# Fitting a minibinder to a Paenibacillus HEAT repeat protein

The surface covered on this Paenibacillus HEAT repeat domain-containing protein is mostly helical. A strip of leucine, valine and isoleucine runs beside a more polar patch, with an exposed phenylalanine beyond. An 85-residue minibinder lies across it, using helices 3 and 4.

Target sequence: MRYLATTDSVLLRNVIAITLADLGDSEAVLLLIELLRNPKTKGNRGTLLYALEFFDVSTHVVMLVDLLDDTFEASRHSYQLISNVQDKISEAQKDICRQMIRRKLTDHKNKHKRDFLLESLELFT

Starting binder: MSKEEITRVFENVLRLADAGELNAEKFKKAMDEIYNNVTDEEEFELIRFLKAVWEKDPELAIALVKAAVKYYKYRRRMREFERGQ

The predicted pose of the binder on its target:
Amino acid sequence: MRYLATTDSVLLRNVIAITLADLGDSEAVLLLIELLRNPKTKGNRGTLLYALEFFDVSTHVVMLVDLLDDTFEASRHSYQLISNVQDKISEAQKDICRQMIRRKLTDHKNKHKRDFLLESLELFT
Amino acid sequence: MSKEEITRVFENVLRLADAGELNAEKFKKAMDEIYNNVTDEEEFELIRFLKAVWEKDPELAIALVKAAVKYYKYRRRMREFERGQ
């Protein structure tokens, strides 16, 4: 059921994302990642990231780092997802992720976002 | 109709399903109760979707109701967390 990725309803999209996680559908990871990359989900990604908690997302860590400065809800779920797969991140990818976080720090002046981004660097030590 | 009242209707549907007592009439009655008492366009869309899915796959419709309960409870918890800040 791929029309789920095209709905404009935030409510329906989130209910469907949780349903896919509950059913354990192996294609759900790809669908959820496609939704997270779609600009139309920007600002409403928290539940989608919550649904990913039930899957192995170790091959998507760079995308997860990019979400660390999204909304409060999204950033906290993204942090948790990265933490869950910490042992699977290569040293080369850790370097990329640390560089991404440092770049984000130059873009943000809000102390809470900066503090969270600094804390997130520890995921890659 | 409040989010909590919608959740209770959905929970009753799940209770009937677990007891083997859910049928098309009871499902439709529950969906119509919500549909006739909400004003939010997204909630209208959710109910229409649930009714359409039931016609093709009642088990999937029940799974969607389960997820809707989880979603409403998750959103309530997030609202309470934000108020506690």
């Amino acid at each position: 059921m791929r029309y789920l990725a095209t709905t404009d309803s935030v409510l329906l999209r989130n209910v469907i994302a949780i349903t896919l996680a509950d059913l354990g559908d192996s294609e759900a990871v790809l669908l959820l990642i496609e939704l997270l990359r779609n600009p139309k989900t920007k600002g409403n990604r928290g539940t989608l990231l919550y649904a990913l908690e039930f899957f192995d997302v170790s091959t998507h860590v760079v995308m997860l780092v990019d979400l660390l400065d999204d909304t409060f809800e999204a950033s906290r779920h993204s942090y948790q997802l990265i933490s869950n797969v910490q042992d699977k991140i290569s040293e080369a990818q850790k370097d990329i992720c640390r560089q991404m976080i440092r770049r984000k720090l130059t873009d943000h002046k809000n102390k809470h976002k900066r503090d969270f981004l600094l804390e997130s660097l520890e995921l890659f030590t | 109709m409040s989010k909590e009242e919608i959740t209770r209707v959905f929970e009753n549907v799940l209770r009937l399903a677990d007891a083997g007592e859910l049928n098309a009439e009871k499902f439709k009655k529950a969906m119509d109760e919500i549909y006739n008492n909400v004003t939010d366009e997204e909630e209208f869309e959710l109910i229409r979707f649930l009714k359409a899915v039931w016609e093709k796959d009642p088990e999937l419709a029940i799974a969607l109701v389960k997820a809707a309960v989880k979603y409403y409870k998750y959103r309530r918890r997030m609202r309470e967390f934000e108020r506690g800040q």

All structures and effects here are computed predictions, and real binding may differ. Each step edits the parent sequence, meaning the best design so far.

## Step 1: A68->I and Y74->R

Together, A68->I and Y74->R in helix 4 are predicted to strengthen binding. Isoleucine keeps alanine's contact with target V15. Arginine, like tyrosine, hydrogen-bonds to target H77, but also bonds to T47, lies against Y50 and forms a salt bridge with E73. Charge pairing plausibly helps, though the edits cannot be separated. Both enter the parent sequence.

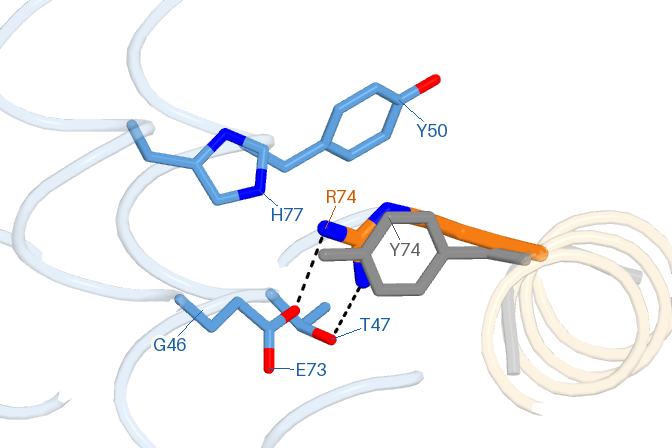
Y74->R (old side chain gray, new orange) with target G46, T47, Y50, E73 and H77 (blue). Here and below, any dashes link polar atoms that lie close in one sampled model; some don't hold up in repeat predictions, and the text doesn't count them.

## Step 2: E42->Q and R75->K

E42->Q in helix 3 and R75->K in helix 4 are predicted to be neutral. Glutamine retains the hydrogen bond to the target's V10 backbone and adds one to L11, while lysine preserves the salt bridge with target E73. The chemistry changes little, and neither edit is kept.

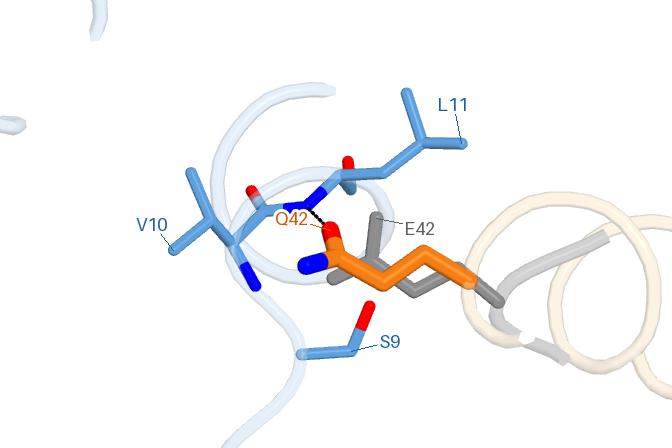
E42->Q beside target S9, V10 and L11.

## Step 3: A67->L and R74->V

With A67->L and R74->V, predicted binding is far weaker. The alanine nestles against target V15, I18 and T19, and the arginine engages the polar patch. The variant cannot be placed reliably, so crowding by leucine and loss of arginine's bonds both remain possible causes.

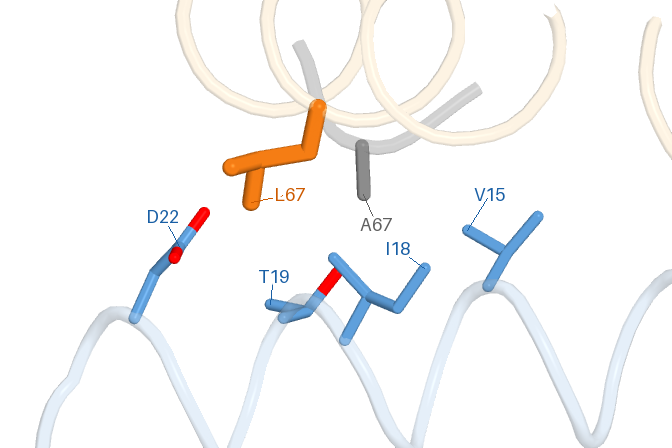
A67->L with target V15, I18, T19 and D22.

## Step 4: E43->K and L60->V

The pair E43->K and L60->V is expected to reduce affinity. Both are peripheral: residue 43 grazes target L11 either way, and valine gives up leucine's faint contact with target T19 and L23. Binder K70 leaves target I18, while binder E42 gains a hydrogen bond to target S9. These shifts offer no clear explanation.

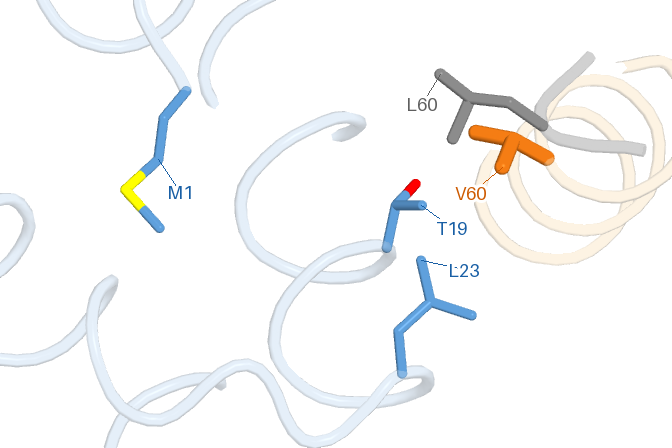
L60->V near target M1, T19 and L23.

## Step 5: A67->P

A67->P is predicted to be deleterious. Proline still meets target I18 and T19 but loses V15, and binder Y71 loses its hydrogen bond to target N14. Lacking a backbone amide hydrogen, proline probably distorts helix 4 where it crosses the hydrophobic strip.

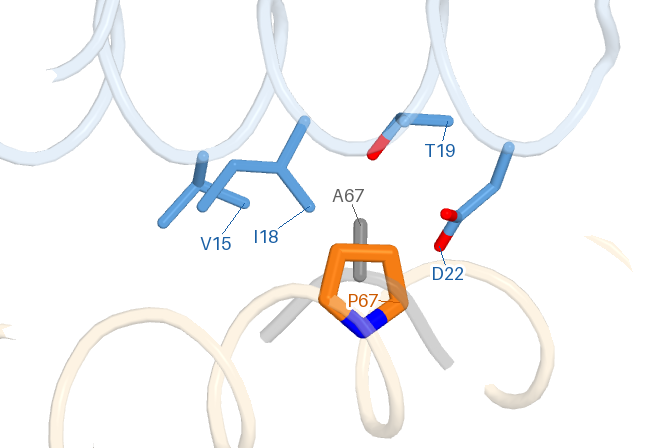
A67->P facing target V15, I18, T19 and D22.

## Step 6: Y71->E

With Y71->E, midway along helix 4, the modelled interface improves. Tyrosine spreads over target L11, V15 and I18 and bonds to N14; glutamate gives up that hydrophobic cover but hydrogen-bonds to both N14 and T47. A closer polar match seems to outweigh the lost salt bridge between binder R75 and target E73. The edit is carried forward.

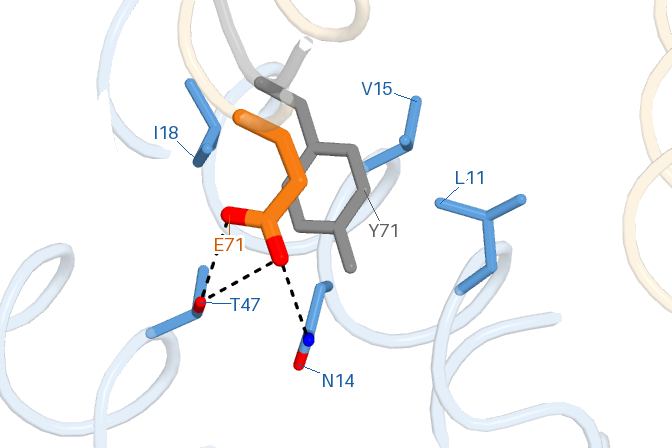
Y71->E among target L11, N14, V15, I18 and T47.

## Step 7: K70->Y and E71->N

Combining K70->Y with E71->N is predicted to weaken binding greatly. Tyrosine trades lysine's salt bridge to target D22 for contact with Y50. Asparagine, shorter than glutamate, loses the hydrogen bonds to target N14 and T47. Either loss could be responsible.

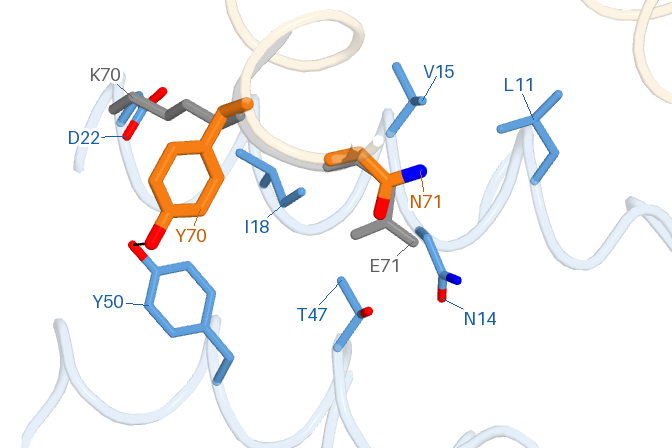
K70->Y and E71->N with target N14, I18, D22, T47 and Y50.

## Step 8: R75->Y and E82->F

After R75->Y and E82->F, the modelled interface deteriorates. Position 75, already marginal, finds no lasting partner. Phenylalanine only brushes target F72, where glutamate rests in the parent sequence, and binder M78 and Q85 also release that ring. The end of helix 4 appears to loosen.

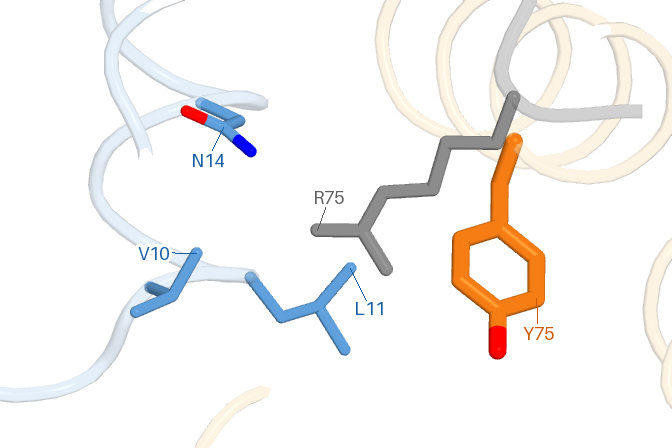
R75->Y near target V10, L11 and N14.

## Step 9: E82->G

E82->G is expected to reduce affinity. Glycine has no side chain to offer target F72, and binder M78 and Q85 again lose it too. The glutamate may help seat this whole segment, and glycine's flexibility could also fray the helix.

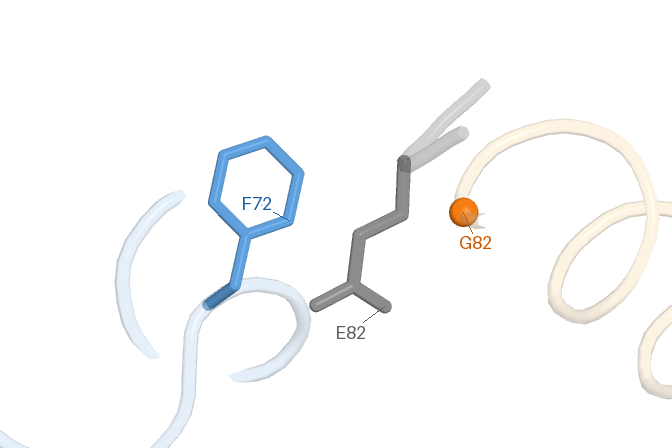
E82->G beside target F72.

## Step 10: A67->L

On its own, A67->L is predicted to be severely deleterious, with no dependable binding pose. This edit could therefore account for step 3 by itself. The space against target V15, I18 and T19 apparently fits a methyl group but not leucine.

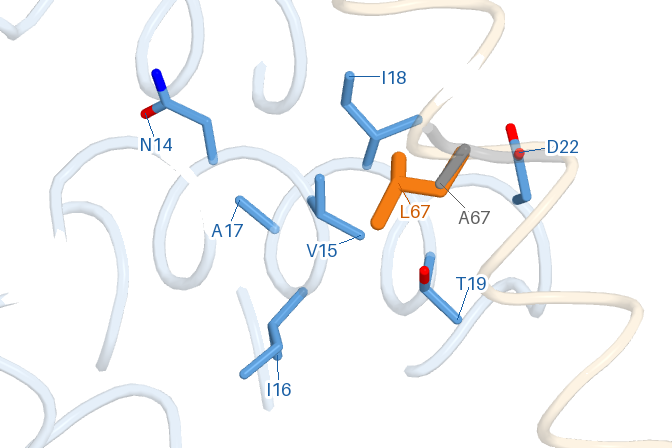
A67->L, superimposed on the earlier design's pose, with target V15, I18, T19 and their neighbours.

## Step 11: L64->F and M78->E

L64->F with M78->E, both in helix 4, makes predicted binding much weaker. Phenylalanine keeps target T19 and adds I16. Glutamate replaces methionine's packing against target F72 and E73 with a negative charge close to E73. Repulsion is the likelier cause, though neither edit is isolated.

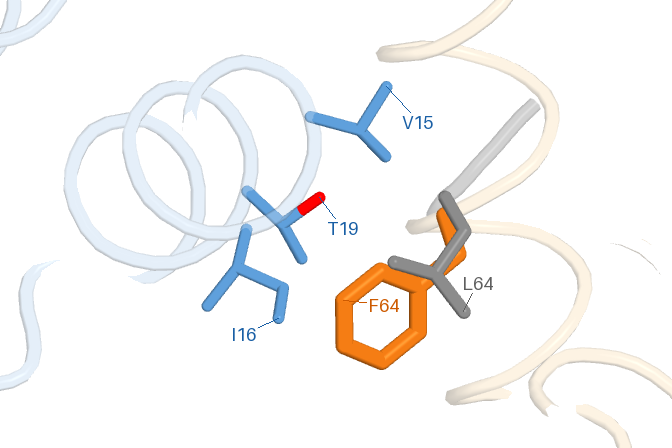
L64->F with target V15, I16 and T19.

## Step 12: E25->D

E25->D leaves predicted binding essentially unchanged and is not kept. Neither acid makes sustained contact with the target from this position in helix 2.

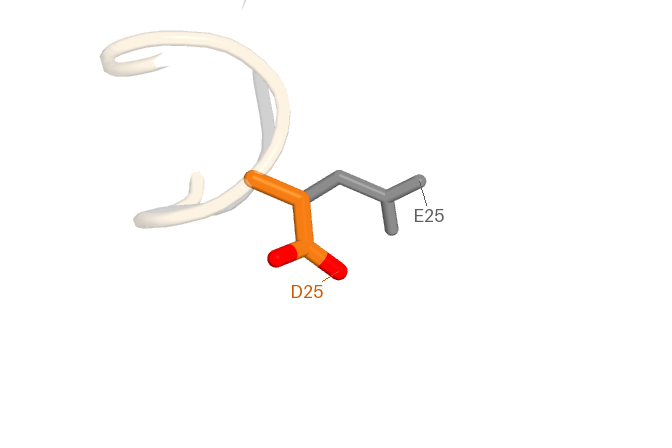
E25->D, with no target residue near enough to draw.

## Step 13: F49->L

F49->L in helix 3 is predicted to be neutral. The ring spans target Y3, L12 and I16, whereas leucine reaches only L12. New contacts from binder E42 and L46 may compensate. The parent sequence keeps phenylalanine.

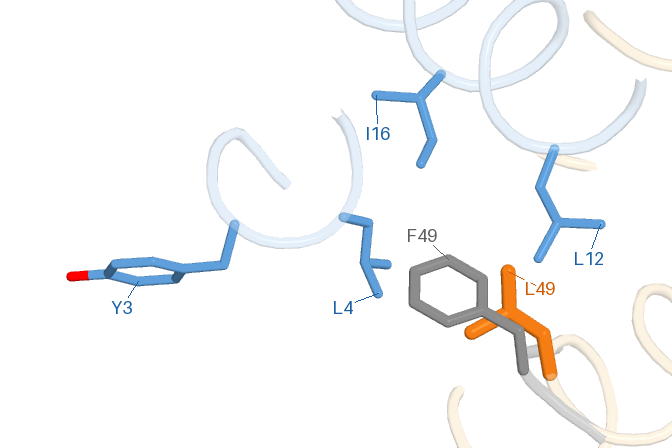
F49->L facing target Y3, L4, L12 and I16.

## Step 14: Y72->L

With Y72->L in helix 4, expected affinity hardly moves. Leucine drops tyrosine's contact with target L11, while binder E45 gains a hydrogen bond to target T7. The tyrosine stays, although its contact seems dispensable.

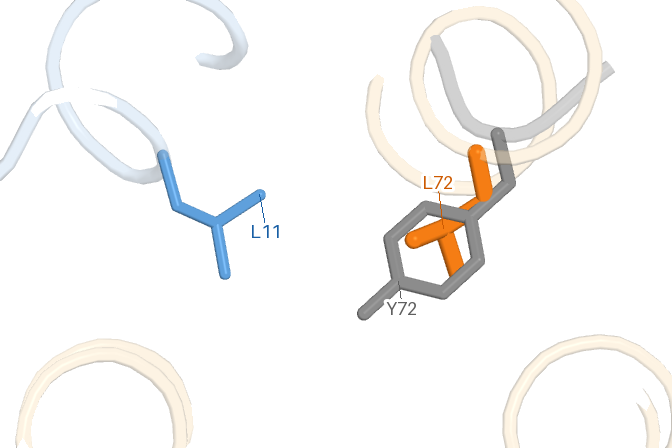
Y72->L beside target L11.

## Step 15: E42->Y and R74->L

E42->Y and R74->L together are predicted to be neutral and are not adopted. Tyrosine lies against target S9 and L11, giving up the backbone bond to V10. Leucine still covers target T47 and Y50, while binder R75 takes over the bonds to target T47 and E73, which may cushion the change.

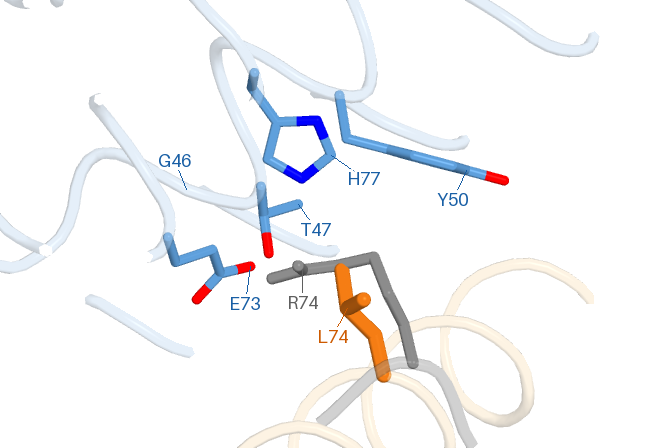
R74->L with target G46, T47, Y50, E73 and H77.

## Step 16: K70->M

K70->M has little effect on predicted binding, so lysine remains. Methionine keeps target I18 and adds Y50, and binder K66, one turn away, picks up the salt bridge to target D22. Apparently either lysine can supply that charge.

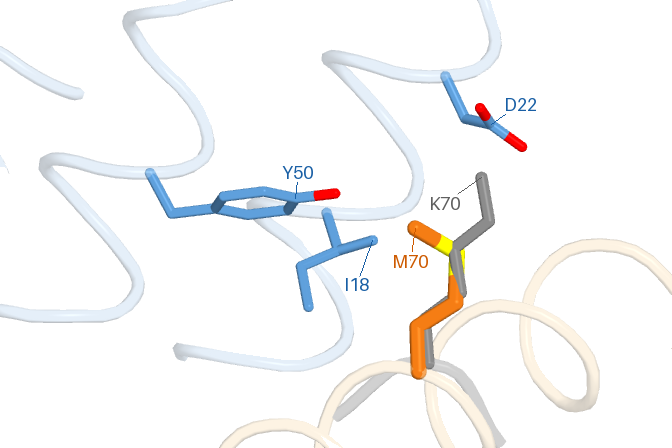
K70->M near target I18, D22 and Y50.

## Step 17: L64->Y

L64->Y is expected to enhance affinity and joins the parent sequence. Leucine contacts target T19, whereas tyrosine also reaches I16, and binder E71 settles against target I18. The larger ring probably covers the strip more fully. Phenylalanine reaches the same pair in step 11, adding to the suspicion of M78->E there.

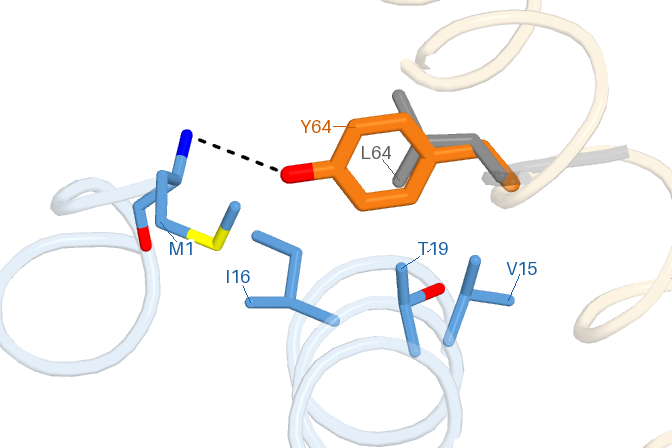
L64->Y with target M1, V15, I16 and T19.

## Step 18: R74->A

With R74->A, the modelled interface deteriorates sharply. Alanine loses arginine's contacts with target T47, Y50, E73 and H77, and binder E71 also loses its bond to T47. Given the leucine tolerated in step 15, the likely cost is losing bulk and polar bonds together, with no neighbour replacing them.

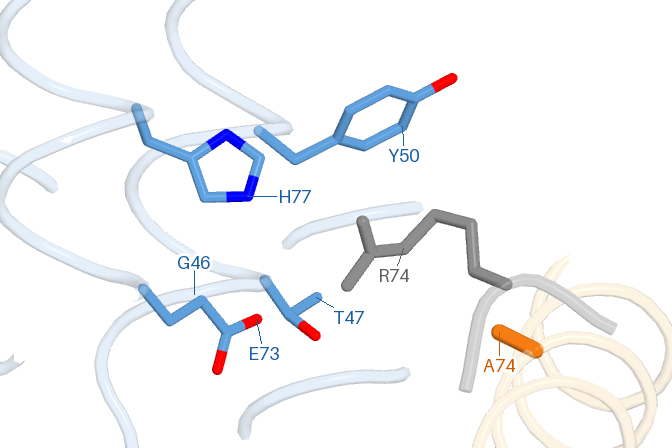
R74->A facing target G46, T47, Y50, E73 and H77.

## What this target wants from a binder

The best design carries L64->Y, A68->I, Y71->E and Y74->R. Its interface is confidently modelled, and predicted binding is far stronger than at the start.

Final binder: MSKEEITRVFENVLRLADAGELNAEKFKKAMDEIYNNVTDEEEFELIRFLKAVWEKDPELAIAYVKAIVKEYKRRRRMREFERGQ

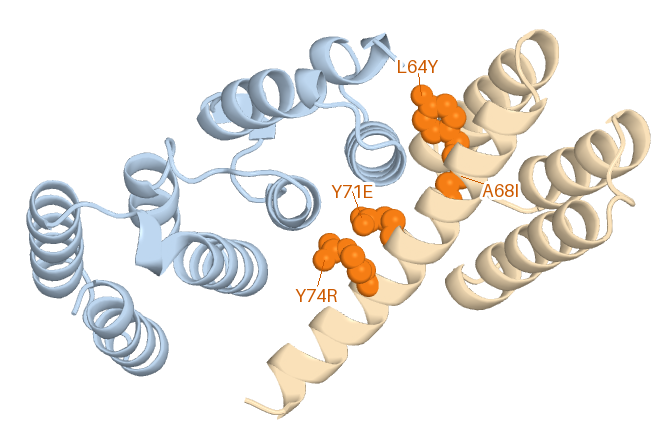
The final complex, with target pale blue, binder pale orange and side chains changed from the start as orange spheres.

Along the target's hydrophobic strip, the predictions favor a small alanine at binder position 67, flanked by tyrosine at 64 and isoleucine at 68, although the isoleucine is never tested alone. Helix 3 adds contacts through positions 42, 45, 46 and 49, with some latitude at 42 and 49.

At the polar patch, they favor glutamate at 71 to bridge target N14 and T47, and arginine at 74 to cover target Y50 and pair with E73. Target D22 takes a lysine from either 70 or 66. Farther along, binder M78, F81, E82 and Q85 gather around target F72.

The predictions argue against leucine or proline at 67, alanine at 74 and glycine at 82. Less certainly, because the evidence comes from paired edits, they also disfavor shortening 71 to asparagine or placing an acid at 78 beside target E73.